The target was a YhcH/YjgK/YiaL family protein from Gammaproteobacteria, with this sequence: MLFGNVNKLSLVSYVNPSFPKWIDEAMAIAQQQPDGKYTLSDESVFVLLMSPETEPFEKRKAEIHKQYLDIQVVLEGEENIGYTHELAEDALHLTELENDVAFFERASNEQLVHLAKGDFAVFFPNEVHRPLCAVSAPMKVRKAVIKIPLTAL

The starting binder was a nanobody, with this sequence: EVQLLESGGGLVQPGGSLRLSCAASGFTFSNYSMSWVRQAPGKGPEWVSGISNYYGSPYYADSVQGRFTISRDNSKNTLYLQMNSLRAEDTAVYYCAREKDNFFVSRGDLSNLDSRGQGTLVTVSS

Predicted structure:
């Protein structure tokens, strides 16, 4: 898991150079476009703009992906995202998941990261994360999720 | 192999209520966002409501906001639409539809729907 802010991309200059580029592209789209799905300059990379509501932690499920990594950016509002470096042992041996997701009720040694406006977190394939946890009371959050296939890296 | 079977349609008076069900099979239901689409006689299809697979957020067309409630039961592989305060203009065939993208509800972009059922007829008339 990588945590940063869209206005401080120089602090992450030694990550893949396409990550700051795709974050900037997604931010520009989010300023001009309604919620929806948009392809970035790499045709295999896309951003999902959405406005879901956060829920109490106990109502959220943890998830993993196998084919895509996520860059999750908060545009408006705030959320907590649960994460752990503990592996989902039941799904570890799988090479693919139906619609590239598996859900779990529980995750061992889970920690919370707080995302406010402009904050982002990167979740890699097999990295367990629990998005849309309420910081306090449930609230609407606008977010961008950049989906990056492993083949684009 | 993907199957979506709608039920619960019928004849109802204006101001009445109906609850539609959609039984899903042939895929992992909890991994997909789902929508209801309707088609009135002589009109094109209209997106009515959608619900995300994991984030749980419901979405509604302006024409049904506050009157219709979408829900899902992943343990029963079933999508629901509770329709209250029905009006004559709600008369249509209602289709259950699956969204292509995980975590996303297209909200009126029907091209993002990859499967639908045969539909169930709702008639609202006095």
């Amino acid at each position: 898991m990588l945590f940063g802010n869209v206005n401080k991309l120089s602090l992450v200059s030694y990550v893949n150079p396409s990550f700051p580029k795709w974050i900037d592209e997604a931010m520009a789209i989010a300023q001009q476009q309604p919620d929806g799905k948009y392809t970035l300059s790499d045709e295999s990379v896309f951003v999902l703009l959405m406005s879901p509501e956060t829920e109490p932690f106990e109502k959220r499920k943890a998830e993993i992906h196998k084919q895509y990594l996520d860059i999750q950016v908060v545009l408006e509002g705030e959320e907590n995202i649960g994460y752990t470096h503990e592996l989902a042992e039941d799904a570890l041996h799988l090479t693919e998941l139906e619609n590239d997701v598996a859900f779990f009720e529980r995750a061992s040694n889970e920690q919370l990261v707080h995302l406010a406006k402009g904050d982002f977190a990167v979740f890699f394939p097999n990295e367990v994360h629990r998005p849309l946890c309420a910081v306090s009371a449930p609230m609407k959050v606008r977010k961008a999720v950049i989906k990056i296939p492993l083949t684009a890296l | 192999e993907v199957q979506l079977l709608e039920s619960g349609g019928g004849l109802v008076q204006p101001g009445g209520s109906l609850r539609l069900s959609c039984a899903a099979s042939g895929f992992t239901f909890s991994n997909y966002s789902m929508s209801w689409v309707r088609q009135a006689p002589g009109k094109g299809p209209e997106w009515v409501s959608g619900i995300s697979n994991y984030y749980g957020s419901p979405y509604y067309a302006d024409s049904v906001q506050g009157r219709f409630t979408i829900s899902r039961d992943n343990s029963k592989n079933t999508l629901y639409l509770q329709m209250n305060s029905l009006r004559a203009e709600d008369t249509a065939v209602y289709y259950c539809a699956r969204e292509k993208d995980n975590f996303f509800v297209s909200r009126g972009d029907l091209s993002n729907l990859d499967s639908r059922g045969q539909g169930t007829l709702v008639t609202v008339s006095s």

The site spanned several target strands and their neighboring loops. Numbering each chain sequentially, the nanobody's CDR1 loop met target E98, N99 and V101, while CDR2 lay against target P52, R60, P131 and L132. CDR3 reached target G36, K37, E63 and H65. Every structure and outcome here came from a prediction model rather than a measurement, and real binding may differ.

We begin with T to H at binder position 28, which gave a predicted loss in binding relative to the running best, here the starting design. This CDR1 threonine had hydrogen-bonded to target E98 through both its backbone and its side chain. With histidine, the model could not place the nanobody reliably. A short hydroxyl group probably suited that carboxylate better than a ring did.

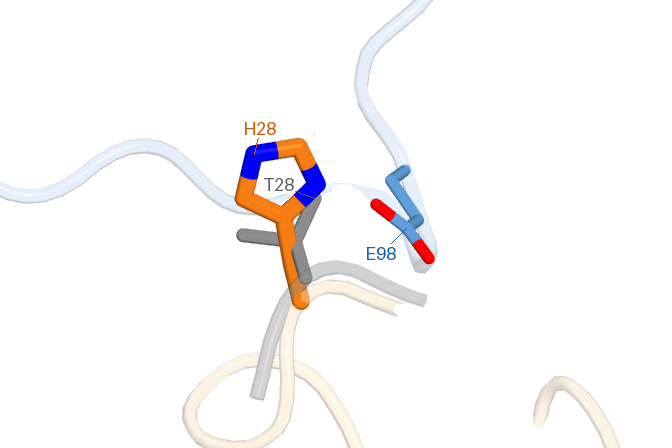
T to H at position 28, with the old side chain in gray, the new one in orange and target E98 in blue. Here and below, any dashes link polar atoms that lie close in one sampled model; the text goes by what most predictions agree on, which may be fewer bonds.

For N to K at position 102, the predicted call was worse. The CDR3 asparagine had rested against target N99 and hydrogen-bonded to its backbone. The lysine variant had no dependable binding arrangement, so we can only infer that a long, charged side chain fitted poorly beside this loop.

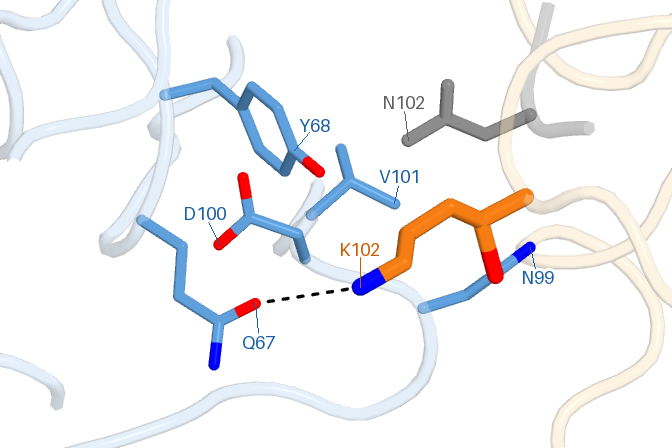
N to K at position 102, with target Q67, Y68, N99, D100 and V101.

Our model estimated that F to R at position 27, together with Y to S at position 59, diminished binding. Both aromatics had been peripheral, with F27 in CDR1 grazing target E98 and Y59 in CDR2 brushing target S51 and P52. Yet the complex became uncertain. Such light contacts did not explain the loss, and neither mutation could be singled out.

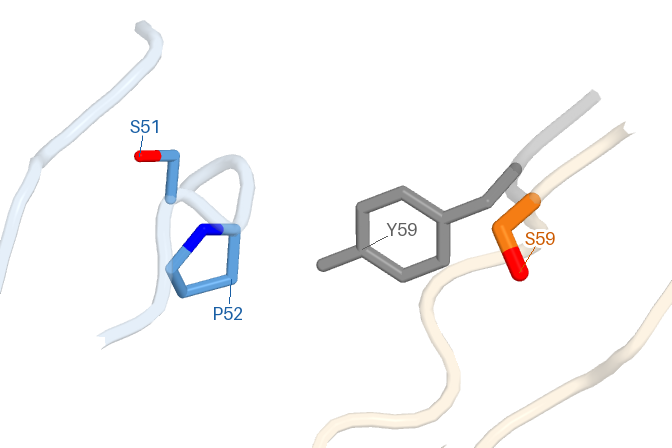
Y to S at position 59, with target S51 and P52.

Binding was next examined for N to P at position 102, and the computed result was rough parity with the running best. Proline still leaned on target N99 but lacked the amide that had bonded to its backbone. The nanobody shifted, bringing its F103 against target F46, while binder T28 lost its backbone bond to target E98 and binder Y54 left target E63 and P131. The rearrangement may have offset the losses, but the mutation was not kept.

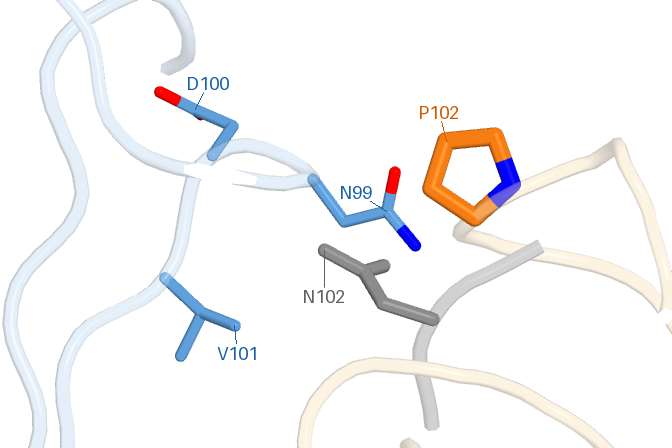
N to P at position 102, with target N99, D100 and V101.

With N to S at position 31, the prediction came out worse. This CDR1 asparagine had hydrogen-bonded to the backbone of target E98 and V101, nestled against that valine, and used its own backbone to bond with target N99. Serine left no trustworthy complex. Its shorter side chain probably could not bridge the target loop as the amide had.

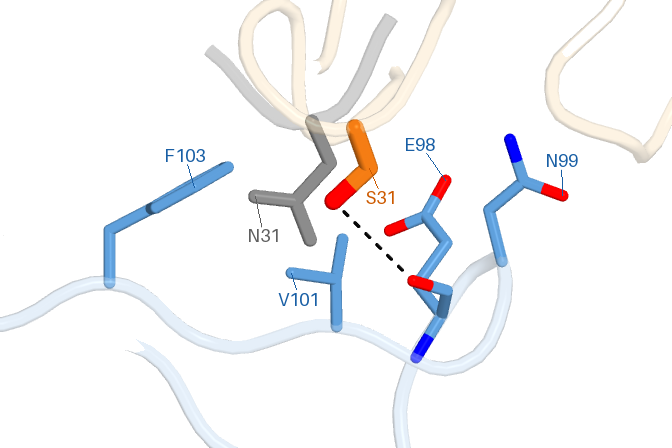
N to S at position 31, with target E98, N99, V101 and F103.

The model estimated that Y to T at position 32 weakened binding. The CDR1 tyrosine had laid its ring across target E98 and N99 and made a hydrogen bond to the glutamate. With threonine, the nanobody's placement was unresolved. Both residues carry a hydroxyl, which suggested that the reach and surface of the ring mattered.

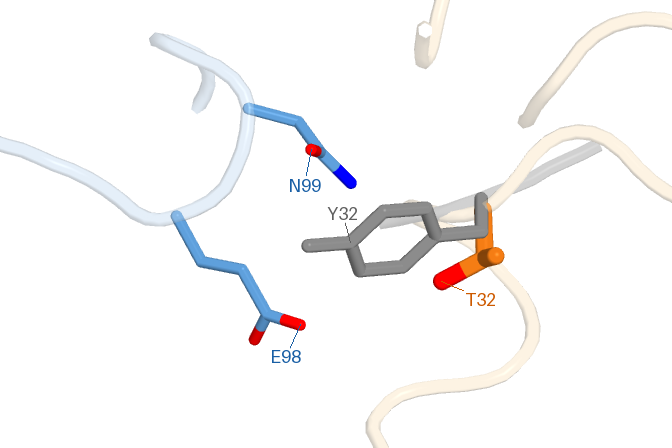
Y to T at position 32, with target E98 and N99.

For N to V at position 53, predicted binding was about level with the running best. The CDR2 asparagine had only skimmed target F103, whereas valine settled against it, a natural pairing of nonpolar groups. However, the nanobody moved, and its Y54 lost contact with target E63 and P131. Gain and loss seemed to cancel, and the starting design stayed in place.

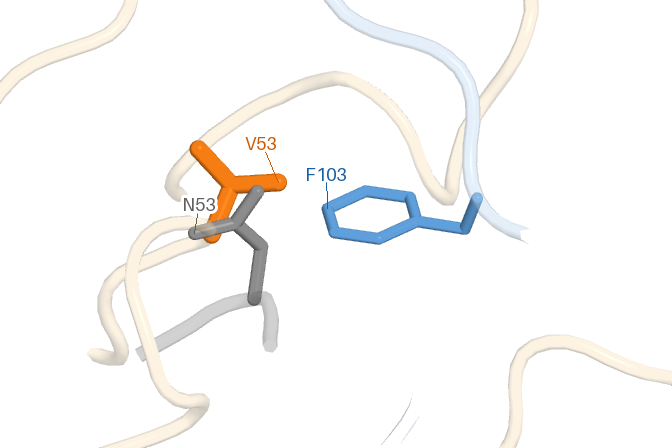
N to V at position 53, with target F103.

For Y to V at position 55 combined with N to I at position 102, the model's call was worse. Binder Y55, in CDR2, had lain against target R60 and L132, and binder N102 had bonded to the backbone of target N99. Both became branched, nonpolar residues, and no credible complex emerged. Either mutation, or both, could have been responsible.

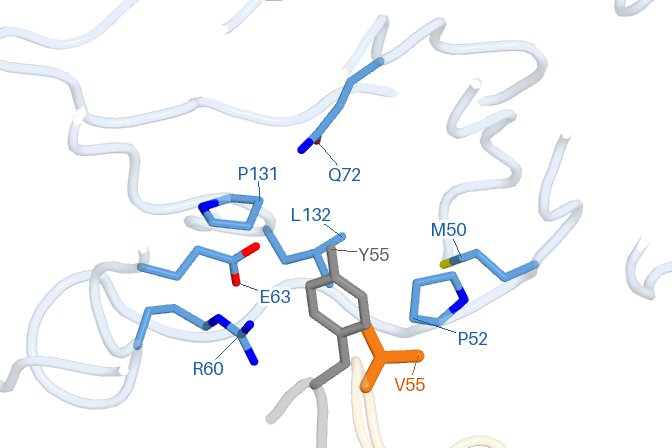
Y to V at position 55, with target residues including R60, P131 and L132.

Our model estimated that T to Y at position 28 reduced binding. Threonine's hydrogen bonds to target E98 gave way to a structure too uncertain to interpret. Tyrosine retained a hydroxyl but held it much farther from the backbone. Taken with the histidine result, this suggested that the position called for a compact hydrogen-bond donor.

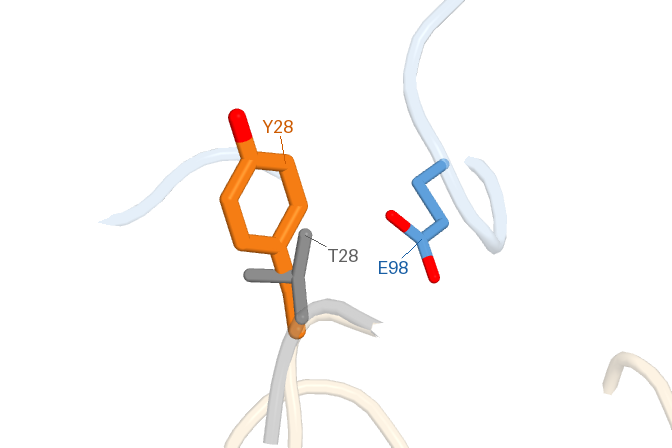
T to Y at position 28, with target E98.

Binding was then examined for Y to S at position 55, and the result was a predicted gain over the running best. Where tyrosine had pressed on target R60 and L132, serine made only glancing contact with those residues and target P52. Meanwhile, neighboring binder Y54 gained packing against target M50. Removing one bulky ring may have let the adjacent one settle more comfortably. This variant became the running best.

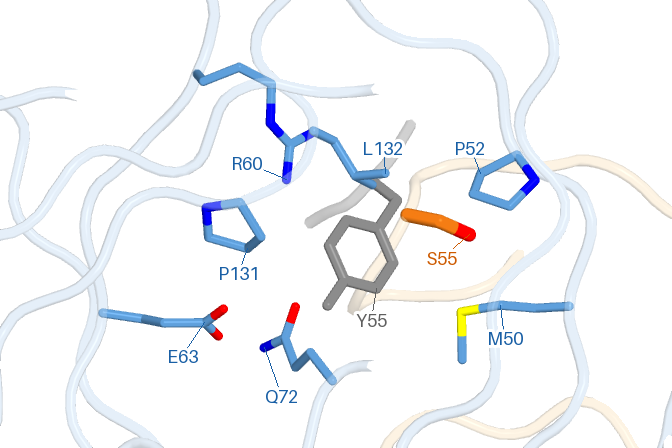
Y to S at position 55, with target residues including M50, P52, R60 and L132.

On that background, for Y to R at position 54, the predicted call was worse. The CDR2 tyrosine had sat against target M50 and P131. Arginine preserved a backbone hydrogen bond to target R60 and formed a salt bridge with target E63, but it gave up the packing and brought its positive charge close to that of R60. Repulsion and lost packing probably outweighed the new salt bridge, so a charge needs to be judged against all its neighbors.

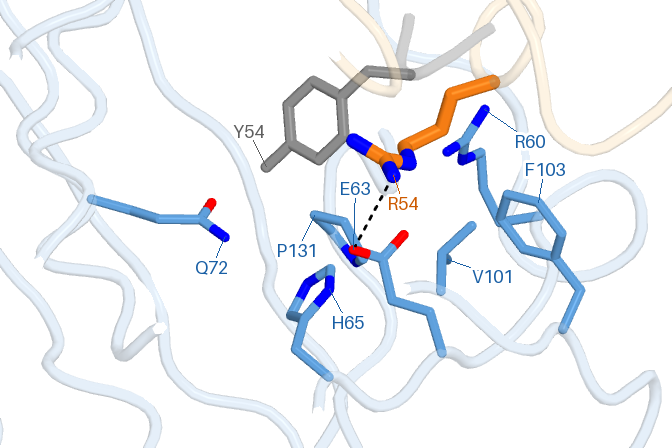
Y to R at position 54, with target residues including R60, E63 and P131.

The model estimated that S to I at position 30, together with S to D at position 57, boosted binding. In CDR1, serine had scarcely reached target F103, and isoleucine supplied a nonpolar surface against its ring. In CDR2, serine had been just within reach of target P52 and E53, and aspartate fitted more closely against the proline. Both contacts became fuller, so neither mutation could take the credit alone. Both were carried forward alongside S55.

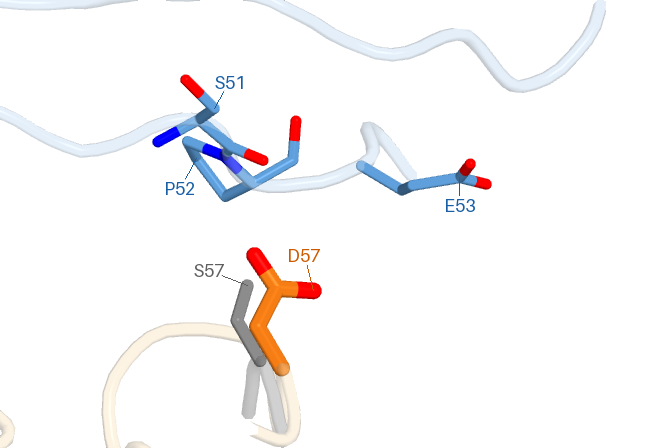
S to D at position 57, with target S51, P52 and E53.

When N to P at position 102 was examined in this new setting, the result was a predicted loss relative to the running best. Asparagine had contacted target N99 and V101 and bonded to the backbone of N99. Proline retained only the packing against N99, and binder Y54 also lost a hydrogen bond to target K143. The same mutation had been neutral in the starting design, so its cost apparently depended on the surrounding interface.

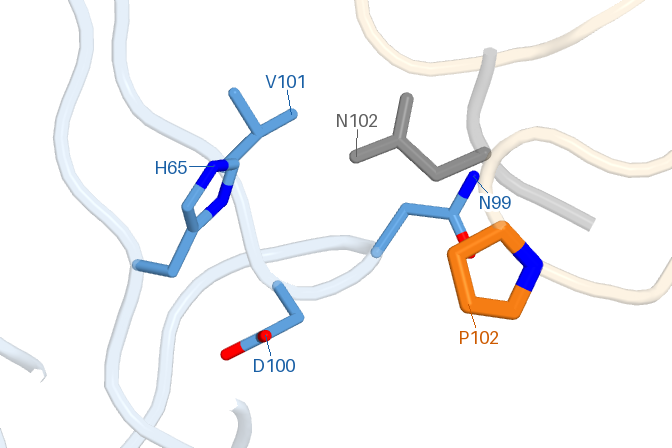
N to P at position 102, with target H65, N99, D100 and V101.

For N to G at position 53 plus N to P at position 102, the computed call was far worse. Binder N53 had only brushed target F103, while binder N102 had engaged target N99 and V101. With both replaced, the model found no convincing placement. Proline alone had cost less on this background, which suggested that glycine added to the damage, perhaps by loosening CDR2.

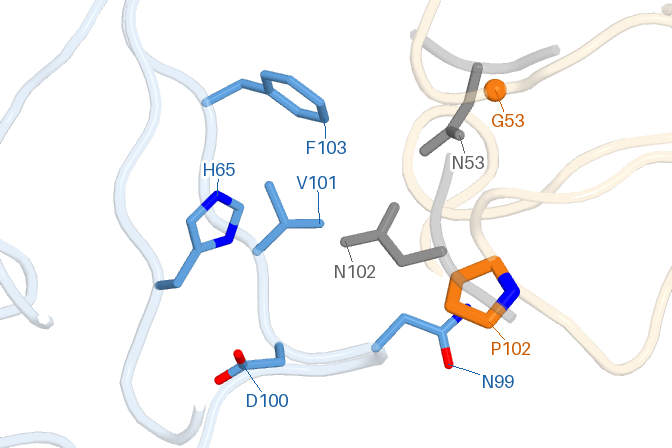
N to P at position 102 and N to G at position 53, with target residues including N99, V101 and F103.

Our model estimated that F to G at binder position 103 boosted binding by a large margin. This CDR3 phenylalanine had lain against target E63, H65 and the target's own F103, whereas glycine merely grazed target M50. Binder Y54 now hydrogen-bonded to target E63 and packed against target R60 and F103. In exchange, it gave up target M50 and its backbone bond to R60, and binder I30 came away from target F103.

A plausible reading was that the phenyl ring had crowded a charged glutamate without offering it a hydrogen bond, and that removing it let the tyrosine supply one. This variant became the running best.

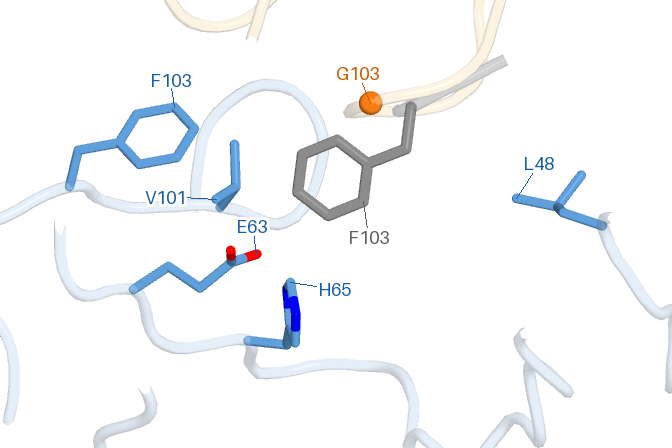
F to G at binder position 103, with target L48, E63, H65, V101 and F103.

Binding was examined for S to Y at position 55, and the result was a large predicted loss relative to the running best. Serine had been resting against target E55. The restored tyrosine contacted target R60 and hydrogen-bonded to target E63, but binder Y54 moved off target R60 and L132 and onto K61, and binder D57 lost its bond to the backbone of target E53. The larger residue appeared to make its own contacts at its neighbors' expense, and serine was retained.

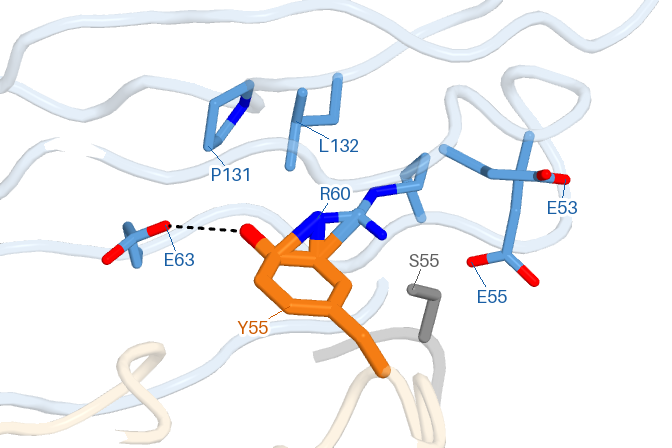
S to Y at position 55, with target residues including E53, E55, R60, E63 and L132.

The best design overall carried S to I at position 30, Y to S at position 55, S to D at position 57 and F to G at position 103. It was predicted to bind far better than the start, with a confidently modelled interface, and it had this sequence: EVQLLESGGGLVQPGGSLRLSCAASGFTFINYSMSWVRQAPGKGPEWVSGISNYSGDPYYADSVQGRFTISRDNSKNTLYLQMNSLRAEDTAVYYCAREKDNGFVSRGDLSNLDSRGQGTLVTVSS

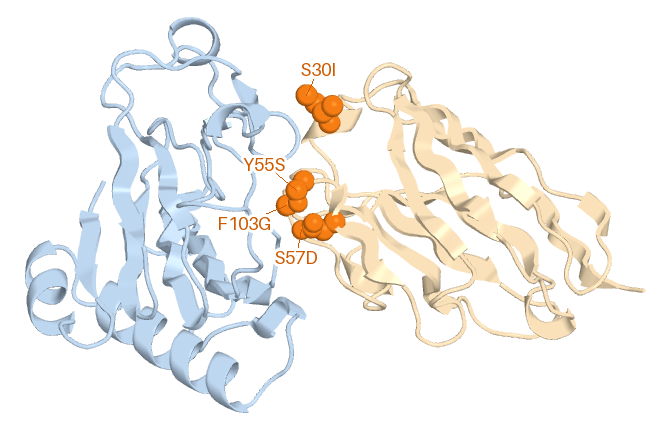
The whole final complex, with the target in pale blue, the binder in pale orange and the side chains that differ from the start as orange spheres.

So what did this target want from a binder? In CDR1, the predictions favored a compact hydroxyl at T28, an amide at N31 and a tyrosine at position 32, all hydrogen-bonded to the target loop around E98 and N99. In CDR2, they favored an uncharged aromatic donor at Y54, lying against target R60, F103 and L132 and bonding to target E63. Binder I30 and D57 were favored as a pair, although only D57 kept a clear contact in the final model, to the backbone of target E53.

In CDR3, the favored design kept an amide at N102, which ended up bonded to target E63 and resting on target V101, while the backbone of binder K100 bonded to target N99. Target K37 was held by a salt bridge from binder D101, a hydrogen bond from binder N112 and the ring of binder F104, which also covered target G36, L48 and M50, though those three binder positions were never varied.

The predictions argued against rings at binder position 28, shorter side chains at 31 and 32, positive charge at 54 and 102, and proline at 102 in the improved interface, especially alongside glycine at 53. Above all, they favored small residues over aromatics at binder positions 55 and 103, apparently to leave Y54 room to engage the target.